The target is a DUF503 domain-containing protein from Lactobacillales.

Target sequence: MILLGLEITFTFASDSLKDKRRILQSMMKKVSAKYGVSVAETGDQDVINQAILGMGIVSNSYGFAEKMLNQAVDFCEANYPIEVIQQDWYE

Starting minibinder sequence: MASLEEKEELVDKLIAAYKKLFALRKEKGVDDPETRKASPNSSRARRNVREAIGTEALDIFYDYFGGDEEAYEIAKRKMKELAKKVAAANQ

Here is the predicted structure of the unmutated complex.
């Protein structure tokens, strides 16, 4: 059994915590639904221009798990006003 | 706006980054510090290709993800073909 986690830190083009929360809620819902990952905000909840998201997936294939998490990150950067500045992998 | 030559260079860099990552994984394992260190470079390479060519380039890349040397040569060729179409459309 492979249990793979990825924590991303990213910056926002946002001027309010309300706007940040709206973006994060939309992003987490879509990422979970599209890539079958568990997702939660794991830090910087009170910071307007930055967020930390944790994502996790269980699989029987490391390659598949990695592909899904990488695709989730690419999706977020393509569809939301964010820039990923740090990634930490967890096994 | 990246030139065609610049777009093709970014494709080469992406393929090279993943060949290196998978070679390290095979030789040293997924948990080895060198293997883990290669991951941020690979993520930045994906971002650069997406920004210069588009999400369709990453769709091609992921069709061949985790494949052998021949698979990566096919992916590289197809992504460069897409780069030519994108560059021509910008004329």

All structures and binding outcomes here are computed predictions, not measurements.

Problem 1. The binder's Tyr62, in helix 3, lies against target Lys67, Asn70 and Gln71 and hydrogen-bonds to Asp74. Could Y62N weaken the interaction?

Solution. Yes, it is predicted to weaken greatly, and no reliable binding arrangement emerges. Asparagine is probably too short to cover this stretch of target helix and reach Asp74. The starting design remains the parent, on which further edits are made.

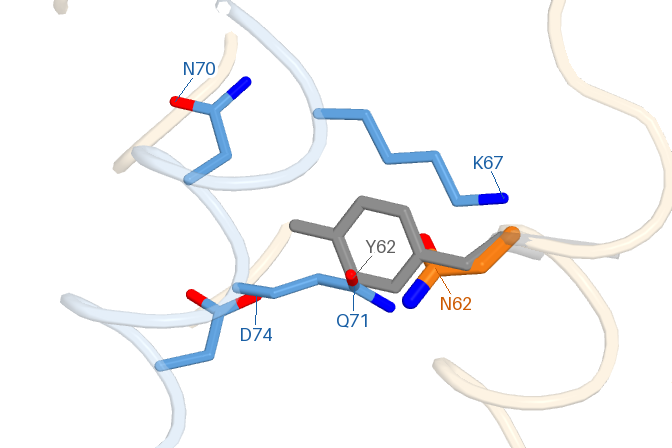
Y62N is overlaid on the parent's pose, with the old side chain gray, the new one orange, and target Lys67, Asn70, Gln71 and Asp74 blue. These views use one predicted model apiece and draw its polar contacts as dashes; the discussion ignores those that don't recur across predictions.

Problem 2. Ser39, in binder helix 2, hydrogen-bonds to target Trp89. Assess whether S39W damages binding.

Solution. It doesn't; predicted binding is about the same. The new ring rests against Trp89, perhaps making up for the lost hydrogen bond. The parent keeps serine.

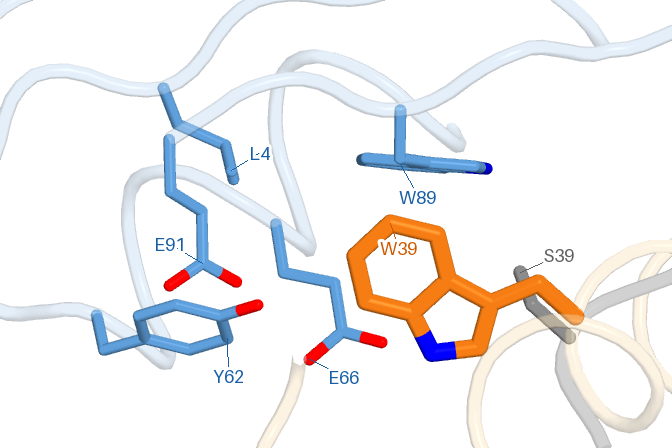
S39W is shown with target Tyr62, Glu66, Trp89 and Glu91.

Problem 3. The binder's loop residue Asp31 sits near target Glu91, another negative charge. In deciding what to keep, should we expect D31K to bind worse than the parent?

Solution. No, it is expected to bind better. Lys31 finds no lasting partner in this model, so relief of charge repulsion is the likely reason. D31K is carried forward.

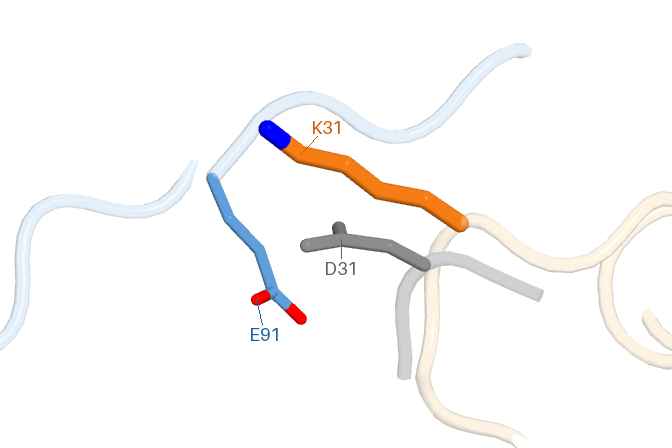
D31K appears near target Glu91, with the old binder overlaid on the new pose.

Problem 4. Binder Lys31 has no lasting contact, Arg50 in helix 2 rests on target Glu77 and Ala78, and binder Tyr62 still bonds to target Asp74. Could K31Y, R50I and Y62K together weaken the interaction?

Solution. Yes, predicted binding falls sharply, with no dependable placement on the target. Losing the Tyr62 ring is a plausible cause, given Y62N, but the three effects cannot be separated. None is kept.

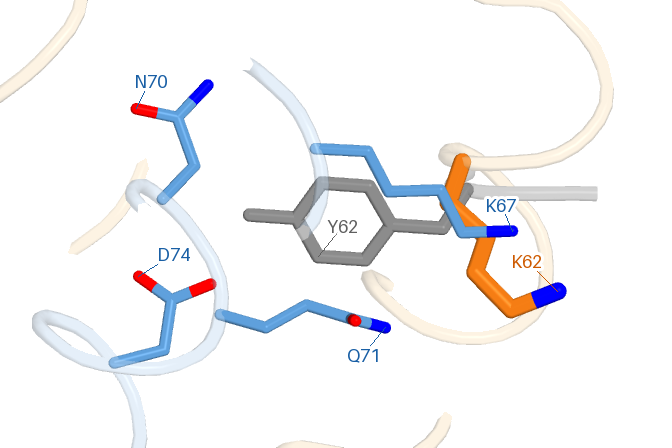
Y62K is overlaid on the parent's pose beside target Lys67, Asn70, Gln71 and Asp74.

Problem 5. Arg46, in binder helix 2, forms a salt bridge with target Asp74, lies against Asn70 and hydrogen-bonds to its backbone. Assess whether R46S damages binding.

Solution. It does; modelled binding suffers badly, and the complex becomes uncertain. Serine presumably lacks both the reach and the charge for these contacts. Arg46 stays.

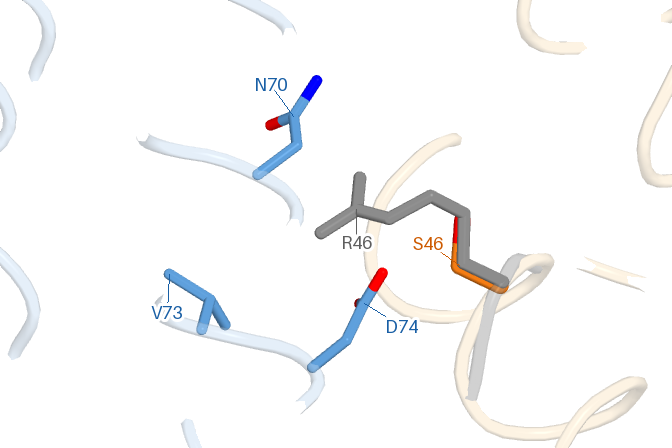
R46S is overlaid on the parent's pose beside target Asn70, Val73 and Asp74.

Problem 6. R46P replaces the same arginine facing target Asn70 and Asp74. Should this design bind worse than the parent?

Solution. Yes, far worse in the prediction, which yields no convincing complex. Proline cannot form the salt bridge and may also distort helix 2. The parent stands.

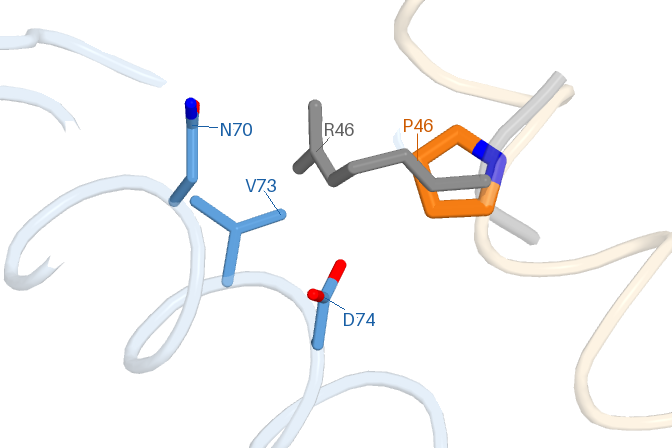
R46P is superimposed on the parent's pose near target Asn70, Val73 and Asp74.

Problem 7. In the binder, Pro40 and Glu51 of helix 2 make no consistent contact, while loop residue Phe65 leans on target Glu66 and Lys67. Could P40L, E51K and F65Y together weaken the interaction?

Solution. Unlikely; they are predicted to strengthen it greatly. Leu40 nestles against target Ile85 and Gln86. Tyr65 keeps the ring's contacts and adds hydrogen bonds to target Glu66 and Asn70, while Lys51 has no regular partner. Added packing, the hydroxyl and a helix freed of proline may all contribute. This design becomes the parent.

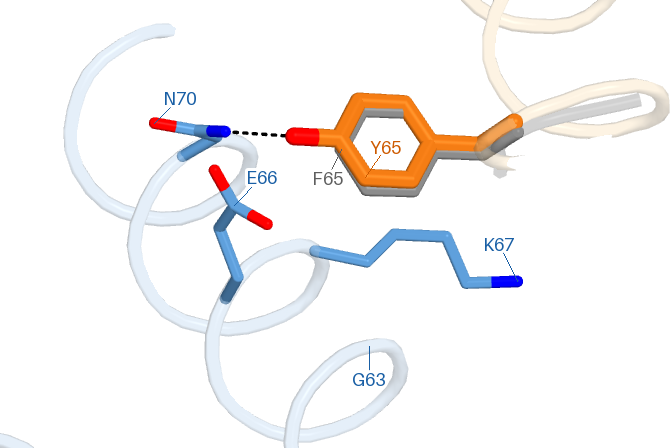
F65Y is shown with target Gly63, Glu66, Lys67 and Asn70.

Problem 8. In this parent, Lys31 hydrogen-bonds to the backbone of target Trp89. Assess whether K31L damages binding.

Solution. It does; computed binding drops steeply. Leu31 only grazes Trp89. Its side chain offers neither a hydrogen bond nor a positive charge, which probably matters beside this acidic stretch of the target. Lys31 stays.

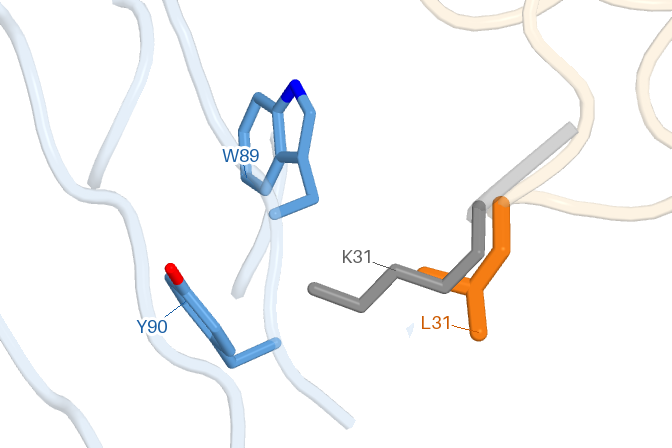
K31L is shown beside target Trp89 and Tyr90.

Problem 9. Arg36, in binder helix 2, forms a salt bridge with target Asp88. As we choose what to keep, should R36Y bind worse than the parent?

Solution. Yes, it is predicted to bind worse. Tyr36 merely brushes target Gln87, Asp88 and Trp89, and binder Leu40 loses touch with Gln86. The missing charge pair is the likely cost, and Arg36 is retained.

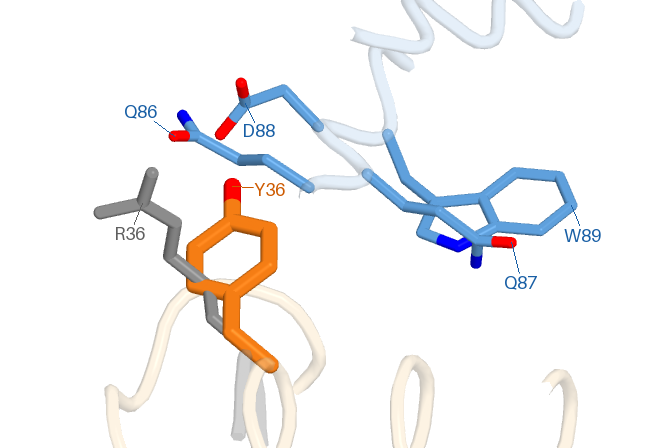
R36Y is shown along target Gln86, Gln87, Asp88 and Trp89.

Problem 10. Binder Leu40 covers Ile85 and Gln86 on a target strand. Could L40A weaken the interaction?

Solution. Yes, weaker binding is predicted. Ala40 makes no lasting contact, and binder Arg47 loses its salt bridge to target Glu83. A methyl group seems too small to reach the strand. The parent keeps leucine.

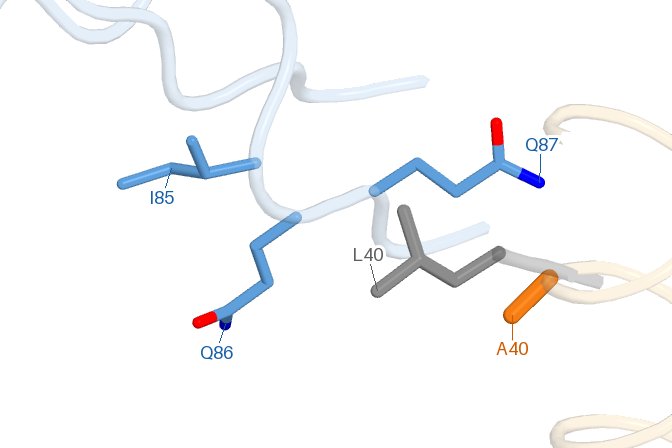
L40A is shown opposite target Ile85, Gln86 and Gln87.

Problem 11. Binder Arg46 lies against target Asn70 and Asp74, pairing with the latter's charge. Assess whether R46K damages binding.

Solution. It does; predicted binding suffers severely. Lys46 keeps the salt bridge but loses Asn70, and binder Leu40 and Arg47 each lose some packing. Charge alone appears insufficient, and arginine's broad, flat tip may be needed to span both target residues. The edit is dropped.

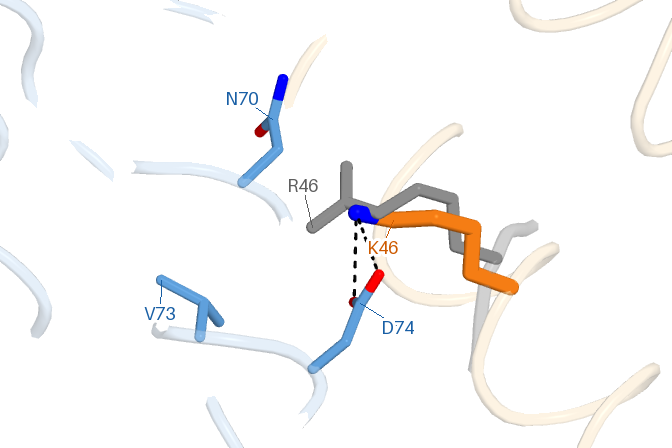
R46K is shown with target Asn70, Val73 and Asp74.

Problem 12. R46E again replaces the arginine paired with target Asp74. Should this design bind worse than the parent?

Solution. Yes, it is expected to bind far worse, and its position on the target is unresolved. Glutamate probably repels Asp74, besides giving up arginine's contacts. The parent is unchanged.

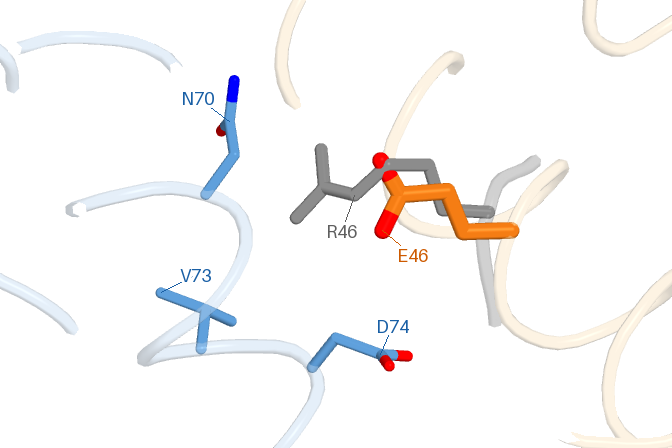
R46E is shown near target Asn70, Val73 and Asp74.

Problem 13. Binder Lys31 bonds to the target's Trp89 backbone. In binder helix 3, Thr55 skims target Ala78, and Tyr62 covers target Lys67, Asn70, Gln71 and Asp74. Could K31T, T55V and Y62K together weaken the interaction?

Solution. Yes, the predicted loss is large, with no trustworthy complex to inspect. Earlier designs suggest that positions 31 and 62 are both sensitive, but no single edit can be blamed here. All three are discarded.

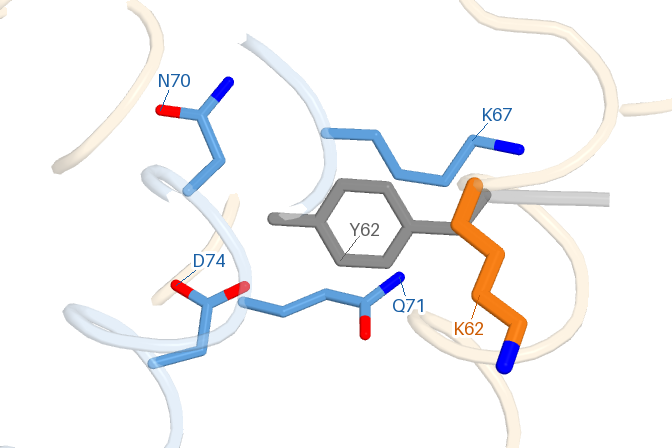
Y62K is shown with target Lys67, Asn70, Gln71 and Asp74.

Problem 14. Ser43, in binder helix 2, hydrogen-bonds to target Gln87. Assess whether S43T damages binding.

Solution. It doesn't; modelled binding improves. Thr43 keeps the bond, binder Lys31 gains contact with target Tyr90, and binder Arg47 loses its salt bridge to Glu83. The added methyl may steady the local fit, though the contacts offer no clear explanation. S43T joins the parent.

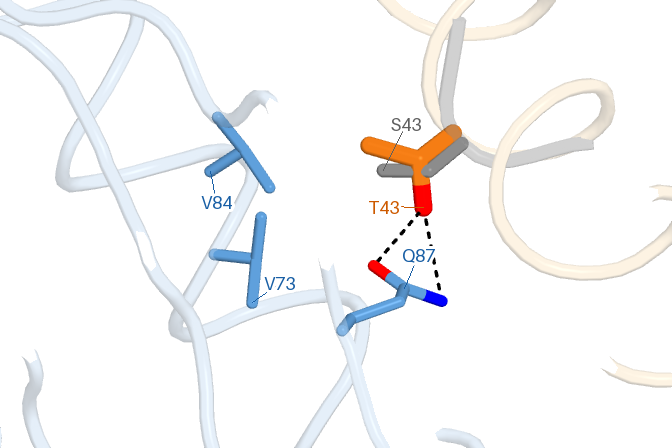
S43T is shown among target Val73, Val84 and Gln87.

Problem 15. With Thr43 in place, binder Leu40 still rests on target Ile85 and Gln86. Should L40A bind worse than this parent?

Solution. Yes, far worse by prediction. Ala40 again has no firm contact, and binder Ser39 loses its backbone hydrogen bond to target Gln87. Gains elsewhere, including Thr43 settling against Gln87, apparently cannot replace leucine's bulk. Leu40 stays.

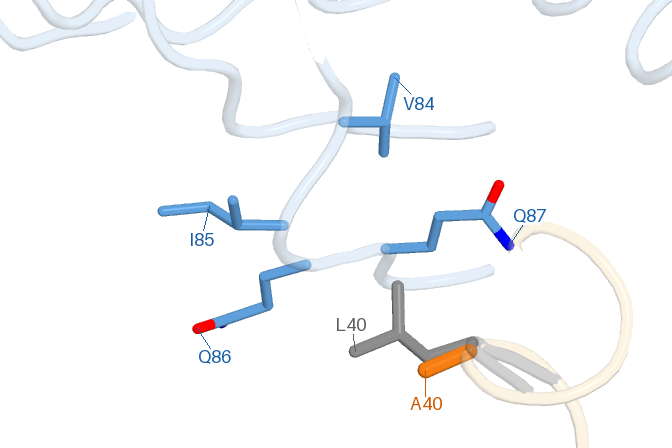
L40A is shown beside target Val84, Ile85, Gln86 and Gln87.

Problem 16. Tyr18 in binder helix 1 grazes target Asn70, binder Lys31 engages target Trp89 and Tyr90, and binder Thr43 bonds to target Gln87. Could Y18F, K31R and T43S together weaken the interaction?

Solution. Yes, predicted binding declines. Phe18 and Ser43 contact the target as their predecessors do, and Arg31 keeps lysine's contacts while adding a salt bridge to target Asp88. Undoing S43T plausibly contributes, leaving the other edits' effects unknown. The parent stands.

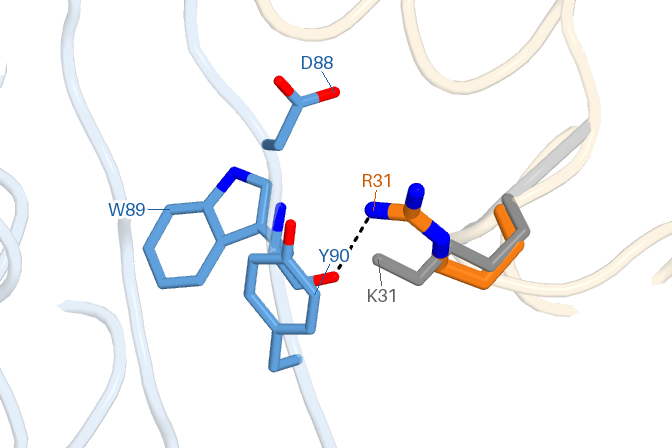
K31R is shown with target Asp88, Trp89 and Tyr90.

Problem 17. Binder Ser39 now hydrogen-bonds to both Gln87 and Trp89 of the target. Assess whether S39T damages binding.

Solution. It does; computed binding suffers. Thr39 touches both residues without those bonds, and binder Leu40 loses contact with target Gln86. Branched threonine may disturb the bonding geometry without the broad compensating surface that tryptophan offers in the starting design. Ser39 stays.

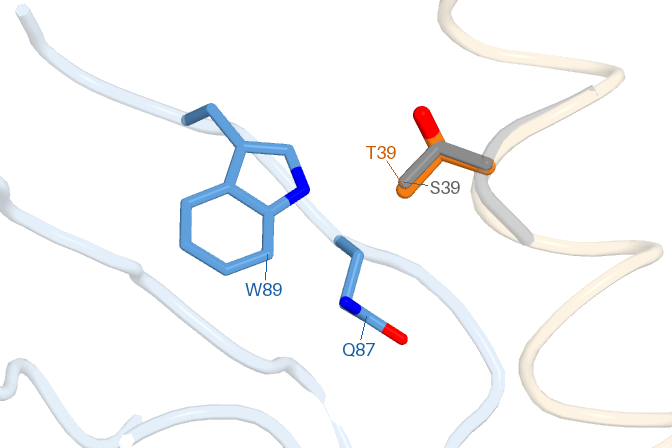
S39T is shown beside target Gln87 and Trp89.

The best design overall comes from Problem 14. It carries D31K, P40L, S43T, E51K and F65Y, and is predicted to bind far better than the start, with a confidently modelled interface.

Final sequence: MASLEEKEELVDKLIAAYKKLFALRKEKGVKDPETRKASLNSTRARRNVRKAIGTEALDIFYDYYGGDEEAYEIAKRKMKELAKKVAAANQ

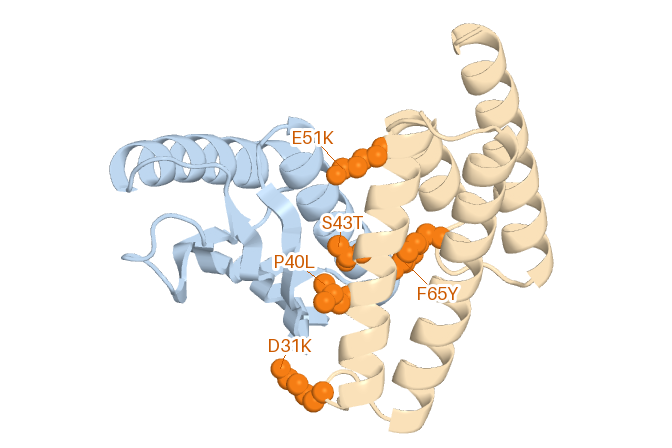
The final complex shows the target in pale blue and the binder in pale orange, with side chains that differ from the start as orange spheres.

Against the target's helix, the predictions favor a binder with arginine at 46 and tyrosine at 62, both engaging target Asn70 and Asp74. Binder Tyr65 adds hydrogen bonds nearby, though its benefit is never isolated. The binder's Arg25 and Arg47 pair with target Glu66 and Glu77, but go untested.

Along the target's strand from Ile85 to Tyr90, the predictions favor leucine's bulk at binder position 40, threonine at 43, serine over threonine at 39, and positive charges from Lys31 and Arg36. They disfavor an acid or leucine at 31, alanine at 40, loss of the ring at 62, and every replacement tried at 46, even lysine.